# Substitutions in a minibinder against an Ilumatobacter acetyltransferase

The target is an acetyltransferase (GNAT) family protein from Ilumatobacter, or possibly one domain of it.

Target sequence: MRAWPSDASVAHLIFTDHQHLPSRDELDDAIAHAIRKGARAIRTSAMFPGAADVVLADGFDVIDRLALLAFDLDTELPELRGEVQLGRLRPWHLTPCSQIDRESFGLLWGNSATSLRDIRHATPSSSSRVARSNDGIIGFAISGAAGDHGYLQRLAVRPDARRRGAGHDLVVDALRWMQRRSADQALVNTGVTNDAALSLYRSLGFVDLTDELVIAERRLT

Starting binder: MTEAERRRRNRIEALEAALAALDEDGVVYQSRFGEIDSPNLYPASEKAREEFREHWRRQLEEALR

Folding the sequences together gives this model.
């Protein structure tokens, strides 16, 4: 168990075996440990529903729900709409992209420029792209790949630019990159209330893989 | 402790947790290394797990230097 990086007073509960749910005793021991360390709350990583049921029975509350979606890369990809210019995300783009990300996801889930740079290192291979209009950068995507899987790690588009096809083209561009790396399946998650993202992914041919993932938290003070 | 030392510790802990999740469940637990609040949990094929394991073990070795 570790401290939550953005708030040291929040303990981070990580499940390392999602096929073997923690016993009530193991969970209670983790909670007692967090209390001894002076944490004001204990917050889980994303969990499949089985693990979620265990913690919710022990006084945790859901603080977020995520849909997990997949695209079959063995199918023909959608066409680009072609209304924005796509290019590489350069180091000097990280600050504008962080601003777009924070406008899209808010303080809790928004990324700093440093965090965006670090997402590129989470996967063995990565692709970082920006969408531009005459007014500058209006969106970006960071994608990864490992083996036969691709991952749409982050997608953010300025709210006032979403109807110009930047999100569509950024996702299609990511899927093209994943195909070139011989991935069979592209994966993405997003909040279940993110209607814009869900509509975009489903319109492109992504399908839901499973029940919602859950993030839960228990106040300790 | 300095901010740099804290970031290094957090990165090591995130990499260790990601490797443990790969080994136990065949899932990819991805965090934004240096900030471990990312909710990126995906199922992983055997091929994907092998590549993530090598990738994250290399990063962990580098961070421990």
């Amino acid at each position: 168990m570790r401290a939550w990086p953005s708030d040291a007073s929040v303990a981070h509960l990580i499940f390392t075996d999602h096929q073997h749910l923690p016993s009530r005793d193991e969970l209670d021991d983790a909670i007692a440990h967090a209390i001894r360390k002076g944490a004001r709350a204990i917050r889980t990583s994303a969990m499949f529903p089985g693990a979620a049921d265990v913690v919710l029975a022990d006084g945790f509350d859901v603080i977020d729900r995520l849909a997990l979606l997949a695209f079959d890369l063995d199918t023909e990809l959608p066409e680009l709409r072609g209304e924005v210019q796509l290019g590489r995300l350069r180091p000097w783009h990280l600050t504008p992209c962080s601003q777009i990300d924070r406008e899209s996801f808010g303080l809790l889930w928004g990324n700093s420029a440093t965090s965006l740079r670090d997402i590129r290192h989470a996967t063995p291979s990565s692709s970082s792209r920006v969408a531009r209009s005459n007014d500058g950068i209006i969106g970006f995507a960071i994608s990864g790949a490992a083996g036969d899987h691709g991952y749409l790690q982050r997608l953010a588009v300025r709210p006032d630019a979403r109807r110009r096809g930047a999100g569509h083209d950024l996702v299609v561009d990511a899927l093209r990159w994943m195909q070139r790396r011989s991935a069979d399946q592209a994966l993405v998650n997003t909040g279940v209330t993110n209607d814009a993202a869900l509509s975009l992914y489903r319109s492109l041919g992504f399908v839901d893989l499973t029940d919602e993932l859950v993030i839960a938290e228990r106040r300790l003070t | 402790m300095t901010e740099a030392e804290r970031r290094r510790r957090n990165r090591i802990e995130a990499l260790e947790a990601a490797l443990a999740a790969l080994d136990e469940d065949g899932v990819v637990y991805q965090s934004r290394f240096g900030e471990i609040d990312s909710p990126n949990l995906y199922p992983a094929s055997e091929k994907a797990r092998e590549e993530f394991r090598e990738h994250w073990r290399r990063q962990l070795e580098e961070a421990l230097r």

All structures and binding effects here are predictions rather than measurements, and they may be mistaken.

## A14V+D25R

Both positions lie in the binder's first helix. A14 grazes target R2, while D25 hydrogen-bonds to target H18 and the Q19 backbone, close to the like-charged D17. Predicted binding is essentially unchanged, so the starting design remains the reference. V14 still only grazes R2, and R25 gives up the hydrogen bonds. Relief from charge repulsion may offset that loss.

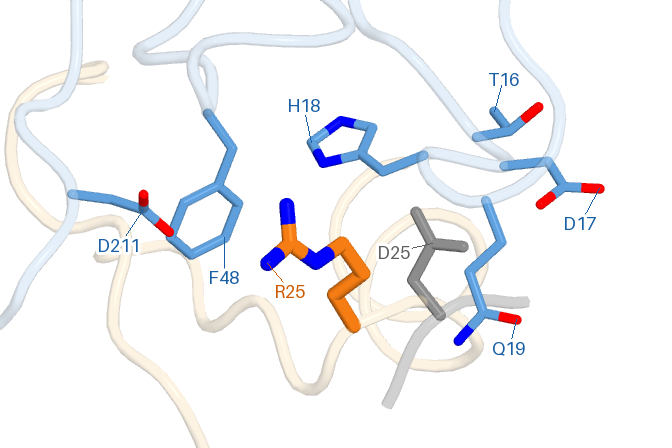
D25R near target D17, H18 and Q19, with the old side chain in gray, the new one in orange and target residues in blue. The close-ups each come from a single predicted structure, whose polar contacts are dashed; only those that persist from model to model count as bonds in the text.

## R7Y+I36G

R7, in the first helix, has no steady partner, and I36, in the binder's long central loop, rests on target P5 and H12. The modelled interface improves, and this variant becomes the reference. Y7 hydrogen-bonds to target R117 and D118, and the G36 backbone to H12. The tyrosine may add an anchor while glycine lets the loop settle closer, but their contributions cannot be separated.

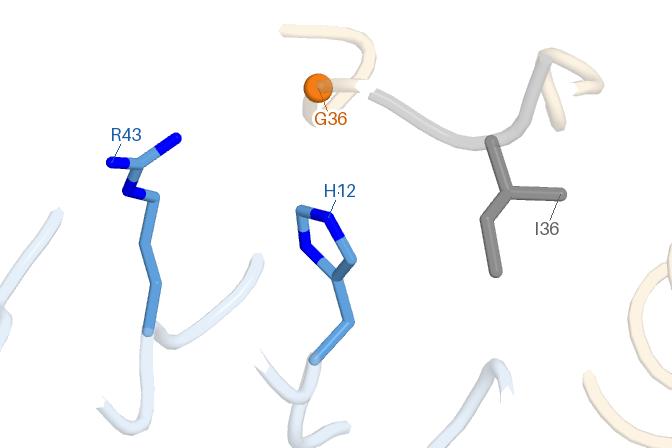
I36G beside target H12 and R43, with the old binder laid onto the new pose.

## H55R

H55, in the binder's second helix, lies against target T123 and P124 and hydrogen-bonds to the backbone of H121 and T123. The variant scores far below the reference, and no reliable binding mode emerges. This patch probably suits a compact, flat ring better than a long, flexible, charged chain.

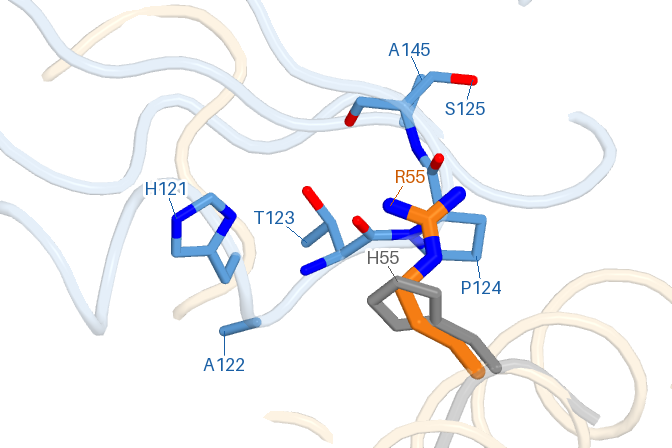
H55R near target H121, T123 and P124, with the variant laid onto the reference pose.

## A21V+A48L

A21, in the first helix, lightly touches target I14, F15 and T16, and A48, in the second, sits against target A146. Predicted binding is sharply reduced, and the binder's placement becomes uncertain. Both substitutions add bulk where a helix approaches the target, so crowding at either site is plausible.

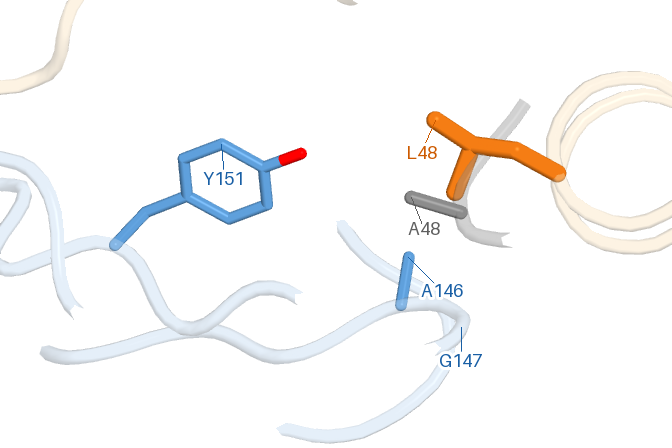
A48L next to target A146, G147 and Y151.

## E13P+A44E

E13, in the first helix, hydrogen-bonds to the side chain and backbone of target S6, while loop residue A44 just reaches target H149. This pair is expected to hurt badly, and the model finds no convincing complex. Proline lacks the amide hydrogen a helix needs and could distort it, although the new charge at 44 may also be responsible.

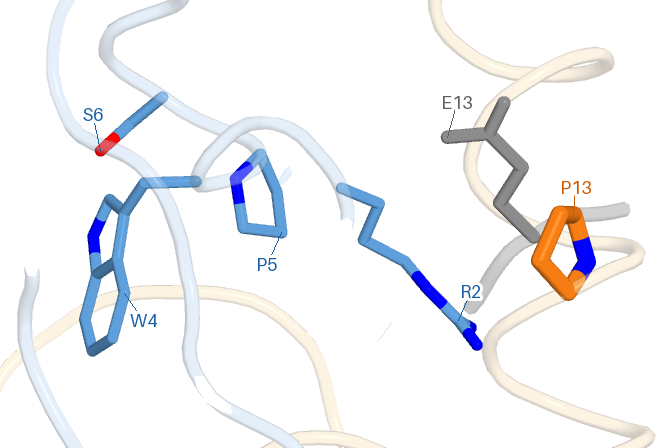
E13P beside target W4, P5 and S6.

## E24S

E24, near the end of the first helix, leans on target T16. The serine variant scores level with the reference and is not carried forward. S24 hydrogen-bonds to the T16 backbone and contacts target D17, and binder D25 picks up a bond to target Q19. These exposed polar contacts may be worth little more than the bonds to water they replace.

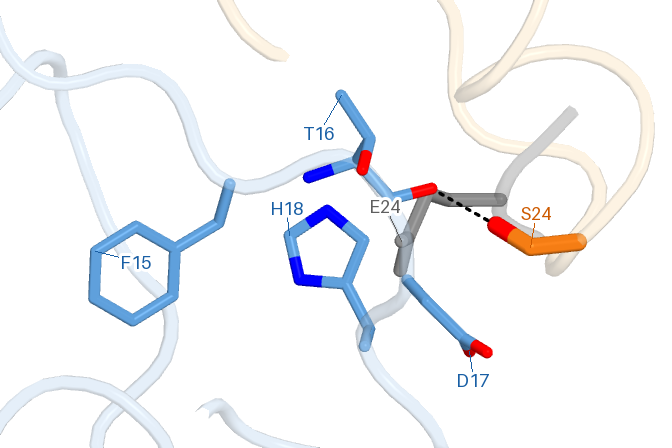
E24S alongside target T16 and D17.

## A44S

This substitution adds a hydroxyl to loop residue A44, which has only glancing contact with target H149. It makes no appreciable difference to predicted binding, and the reference stands. S44 is just as peripheral, apparently finding no partner for its hydroxyl, though binder L41 now contacts target H18.

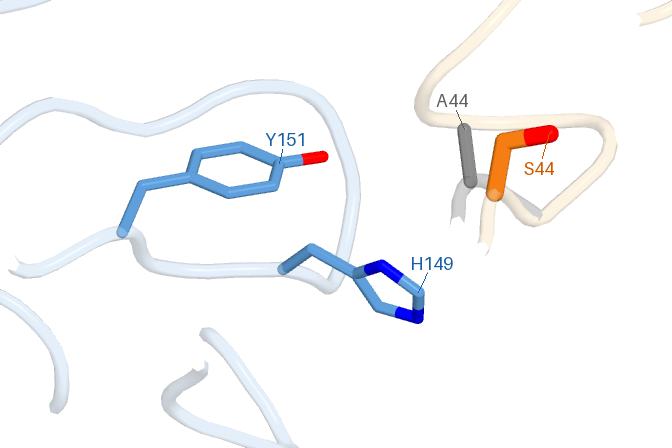
A44S near target H149 and Y151.

## Y42W+K47R

Loop residue Y42 nestles among target L68, Y151, L187, V188 and N189, and K47, in the second helix, brushes target G147 and D148. The result is expected to be a weaker binder. W42 keeps most of that packing but loses N189, while R47 contacts G147 and forms a salt bridge with D148. The larger indole may fit the pocket less well than tyrosine, though neither substitution is tested alone.

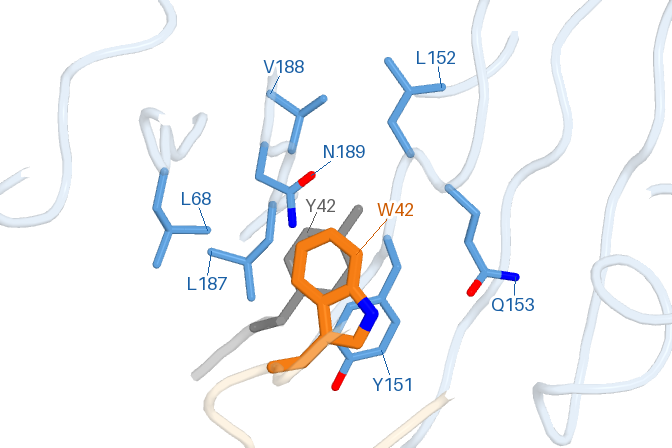
Y42W among target L68, Y151, L187 and N189.

## E24K+G34I

E24 rests on target T16, and G34, in the loop, has no persistent contact. Predicted binding stays about where it was, so the reference is retained. K24 reaches target T16 and D17, I34 meets target S115, and binder Y7 loses its bond to target R117. With serine and now lysine tolerated, position 24 seems fairly indifferent to charge, even beside an aspartate.

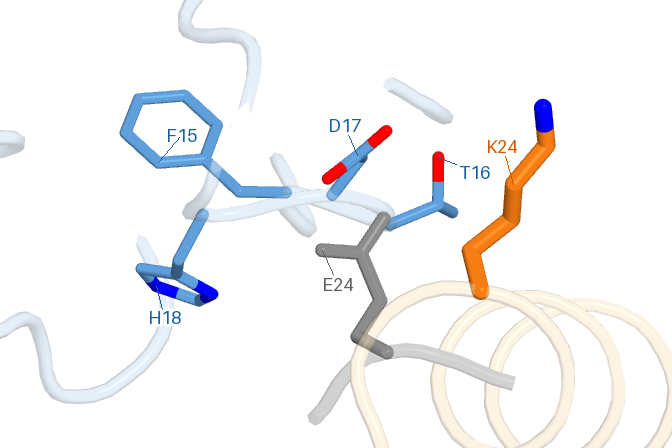
E24K alongside target T16 and D17.

## Q30L

Q30, in the loop, hydrogen-bonds to target Q153. With leucine here, predicted binding is improved, and the variant takes over as the reference. L30 packs against target T123, Y151 and Q153, and binder F33 gains contact with target A122. Covering the tyrosine ring and threonine methyl with a nonpolar side chain is probably worth more than the lost hydrogen bond.

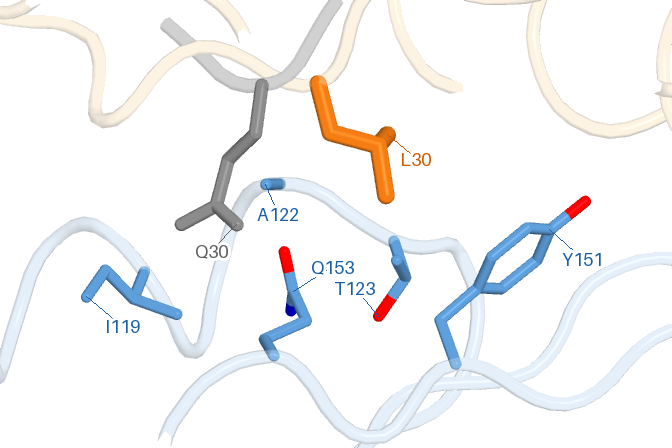
Q30L against target T123, Y151 and Q153.

## E35K+E51R

Loop residue E35 hydrogen-bonds to target S112. E51, in the second helix, lies over target A146 and G147 and bonds to the G147 backbone. The modelled interface deteriorates severely, leaving no well-defined pose. Each substitution replaces a hydrogen-bond acceptor with a positively charged donor, so either could break a contact that positions the binder.

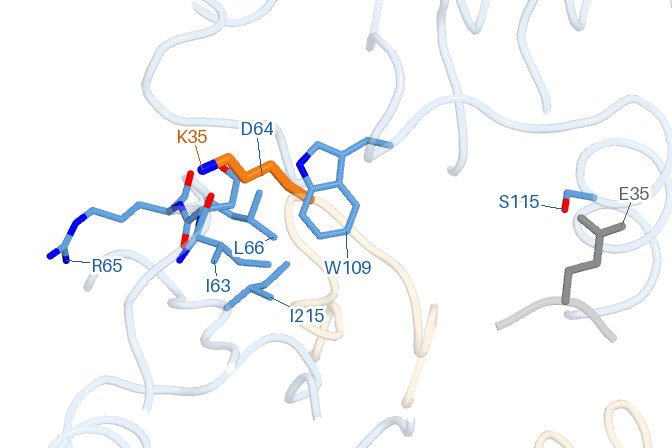
E35K with target W109, S115 and L66, the variant laid onto the reference pose.

## V28D

V28, early in the loop, makes only marginal contact with target Y151. Aspartate scores far below the reference. D28 grazes target Q19 instead, and contacts shift elsewhere: binder N10 and E13 let go of target P5 and S6, while binder N40 bonds to target N189. The valine's own target contact hardly explains so large an effect; it may instead support the loop's shape.

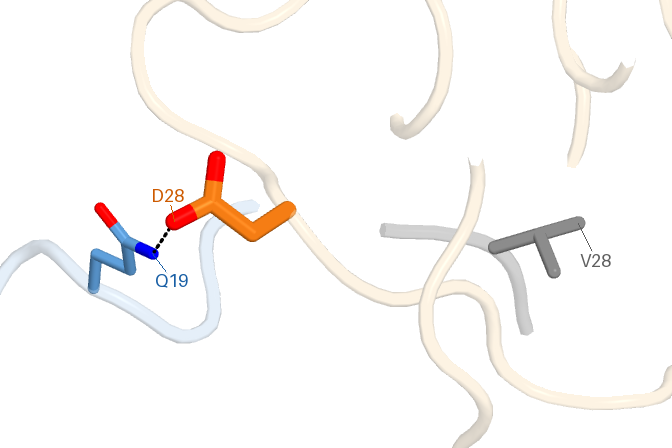
V28D near target Q19, with the old binder laid onto the new pose.

## A20Q+V27F

A20, in the first helix, contacts target R2, and loop residue V27 skims target F48. The pair is expected neither to help nor to hurt, and it is set aside. F27 packs against F48, but Q20 has no stable partner, and binder N10 and E13 lose target P5 and S6. The aromatic gain and these losses may roughly cancel.

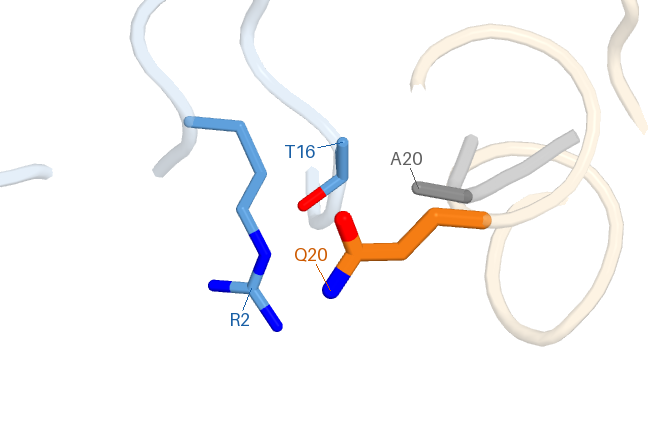
A20Q near target R2 and T16.

## S38Y+A44L

Both loop residues touch the target lightly, S38 at H12, R43, T44 and I215, and A44 at H149 and Y151. Predicted binding is reduced. Y38 packs on target W4 and H12, L44 remains peripheral, and the first helix again loses target P5 and S6. The tyrosine may intrude on that helix's docking surface, but the same loss accompanies the neutral A20Q+V27F, so the contacts leave the cause open.

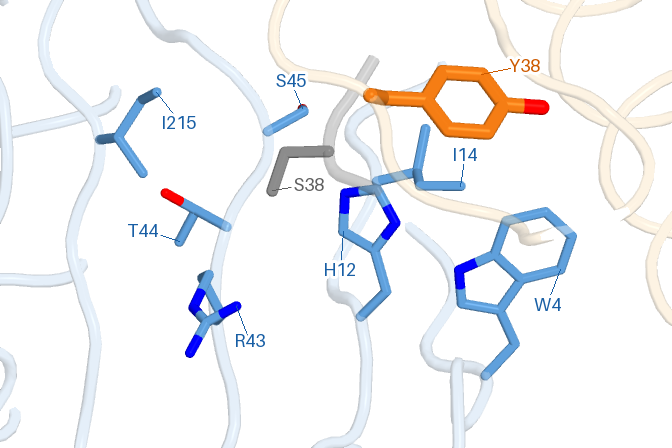
S38Y among target W4, H12 and R43.

## A17K+Q59E

A17, in the first helix, sits against target R2 and W4, and Q59, in the second, hydrogen-bonds to the backbone of target H121. This variant is expected to be a far weaker binder, with no dependable placement on the target. Lysine would bring bulk and like charge next to R2, and glutamate cannot donate a hydrogen bond to a backbone carbonyl. Either could account for the drop.

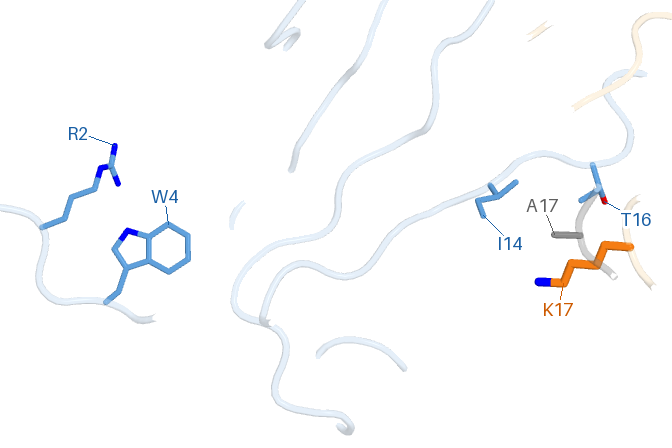
A17K beside target R2 and W4.

## N40F+H55F

Loop residue N40 contacts target N189, and H55 lies on target T123 and P124, with hydrogen bonds to the H121 and T123 backbone. The variant scores above the reference and replaces it. F40 reaches target L66 as well as N189, and F55 covers target H121, T123 and P124. Binder E13 trades target S6 for P5, and binder A18 meets target W4.

Added nonpolar packing is the likely benefit, though neither phenylalanine can be credited alone. The histidine's hydrogen bonds appear dispensable, which fits the idea that H55R suffers from its shape or charge.

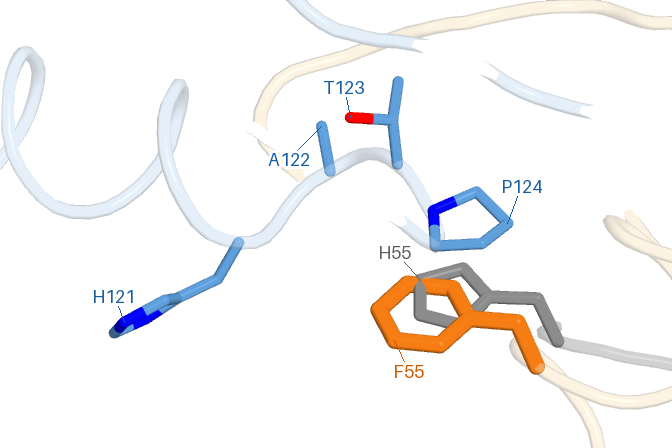
H55F against target H121, T123 and P124.

## P39S+E51R

Loop residue P39 packs against target W4 and I14, while E51 lies over target A146 and G147, bonding to the latter's backbone. Predicted binding falls steeply, and the model cannot settle on a pose. E51R is shared with an earlier collapse, making it a suspect, but it is never tested alone. Serine also sacrifices the proline's rigidity and nonpolar surface.

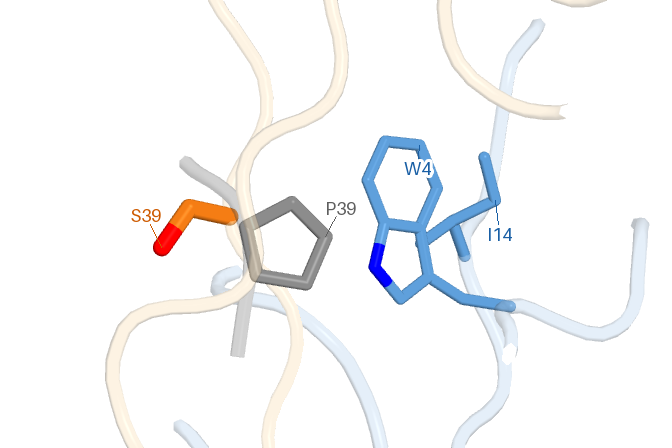
P39S near target W4 and I14, with the variant laid onto the reference pose.

## S31K+A44I

In the loop, S31 lightly contacts target W4 and A122, and A44 grazes target H149. The modelled interface deteriorates markedly. Neither new side chain makes more than glancing contact, and binder E13, A17 and A18 come away from target P5 and W4. Lysine may disturb the packing around W4, or the branched isoleucine may strain the loop.

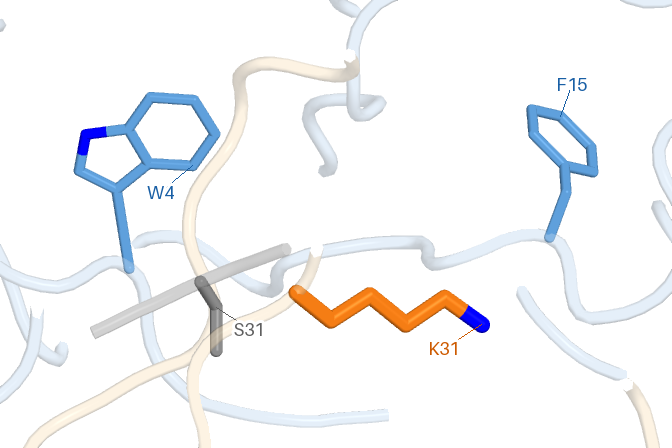
S31K near target W4 and F15.

## The best design and what the target wants

The best design carries R7Y+I36G+Q30L+N40F+H55F. It is expected to be a much stronger binder than the starting design, and its interface is modelled with confidence.

Final binder: MTEAERYRRNRIEALEAALAALDEDGVVYLSRFGEGDSPFLYPASEKAREEFREFWRRQLEEALR

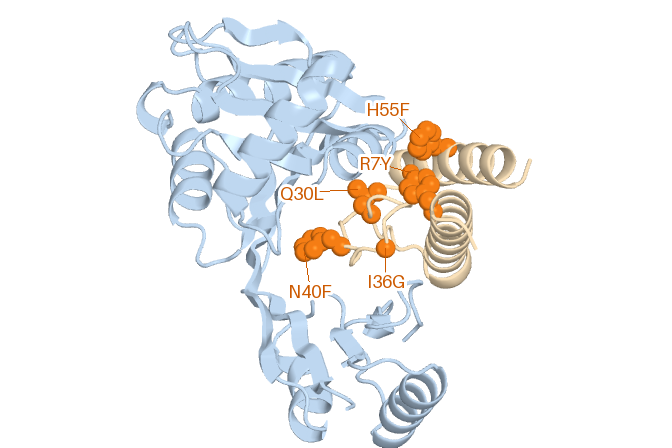
The final complex, with the target in pale blue, the binder in pale orange and side chains that differ from the start as orange spheres.

The predictions favor nonpolar and aromatic side chains across the central loop and second helix. Binder L30, F52 and F55 cover the target surface formed by T123, P124 and Y151, with Q30L the only gain traced to a single substitution. Binder F40 and Y42 occupy the region around target L66, L68, L187 and N189. Target W4 is surrounded by binder Y29, F33, P39 and the first helix's alanines at 14, 17 and 18.

The favored polar contacts join binder Y7 to target D118, binder E35 to target S115, and binder E51 to the backbone of target G147. Glycine suits binder position 36 alongside Y7, while position 24 tolerates varied polar residues.

The clearest things to avoid in the binder are arginine at 55 and aspartate at 28. Paired substitutions also argue, less directly, against arginine at 51, tryptophan at 42, proline in the first helix, loss of P39, and larger side chains at 17, 21, 31, 38 and 48. At 44, only serine matches alanine in predicted binding, and every bulkier replacement belongs to a pair that is expected to hurt.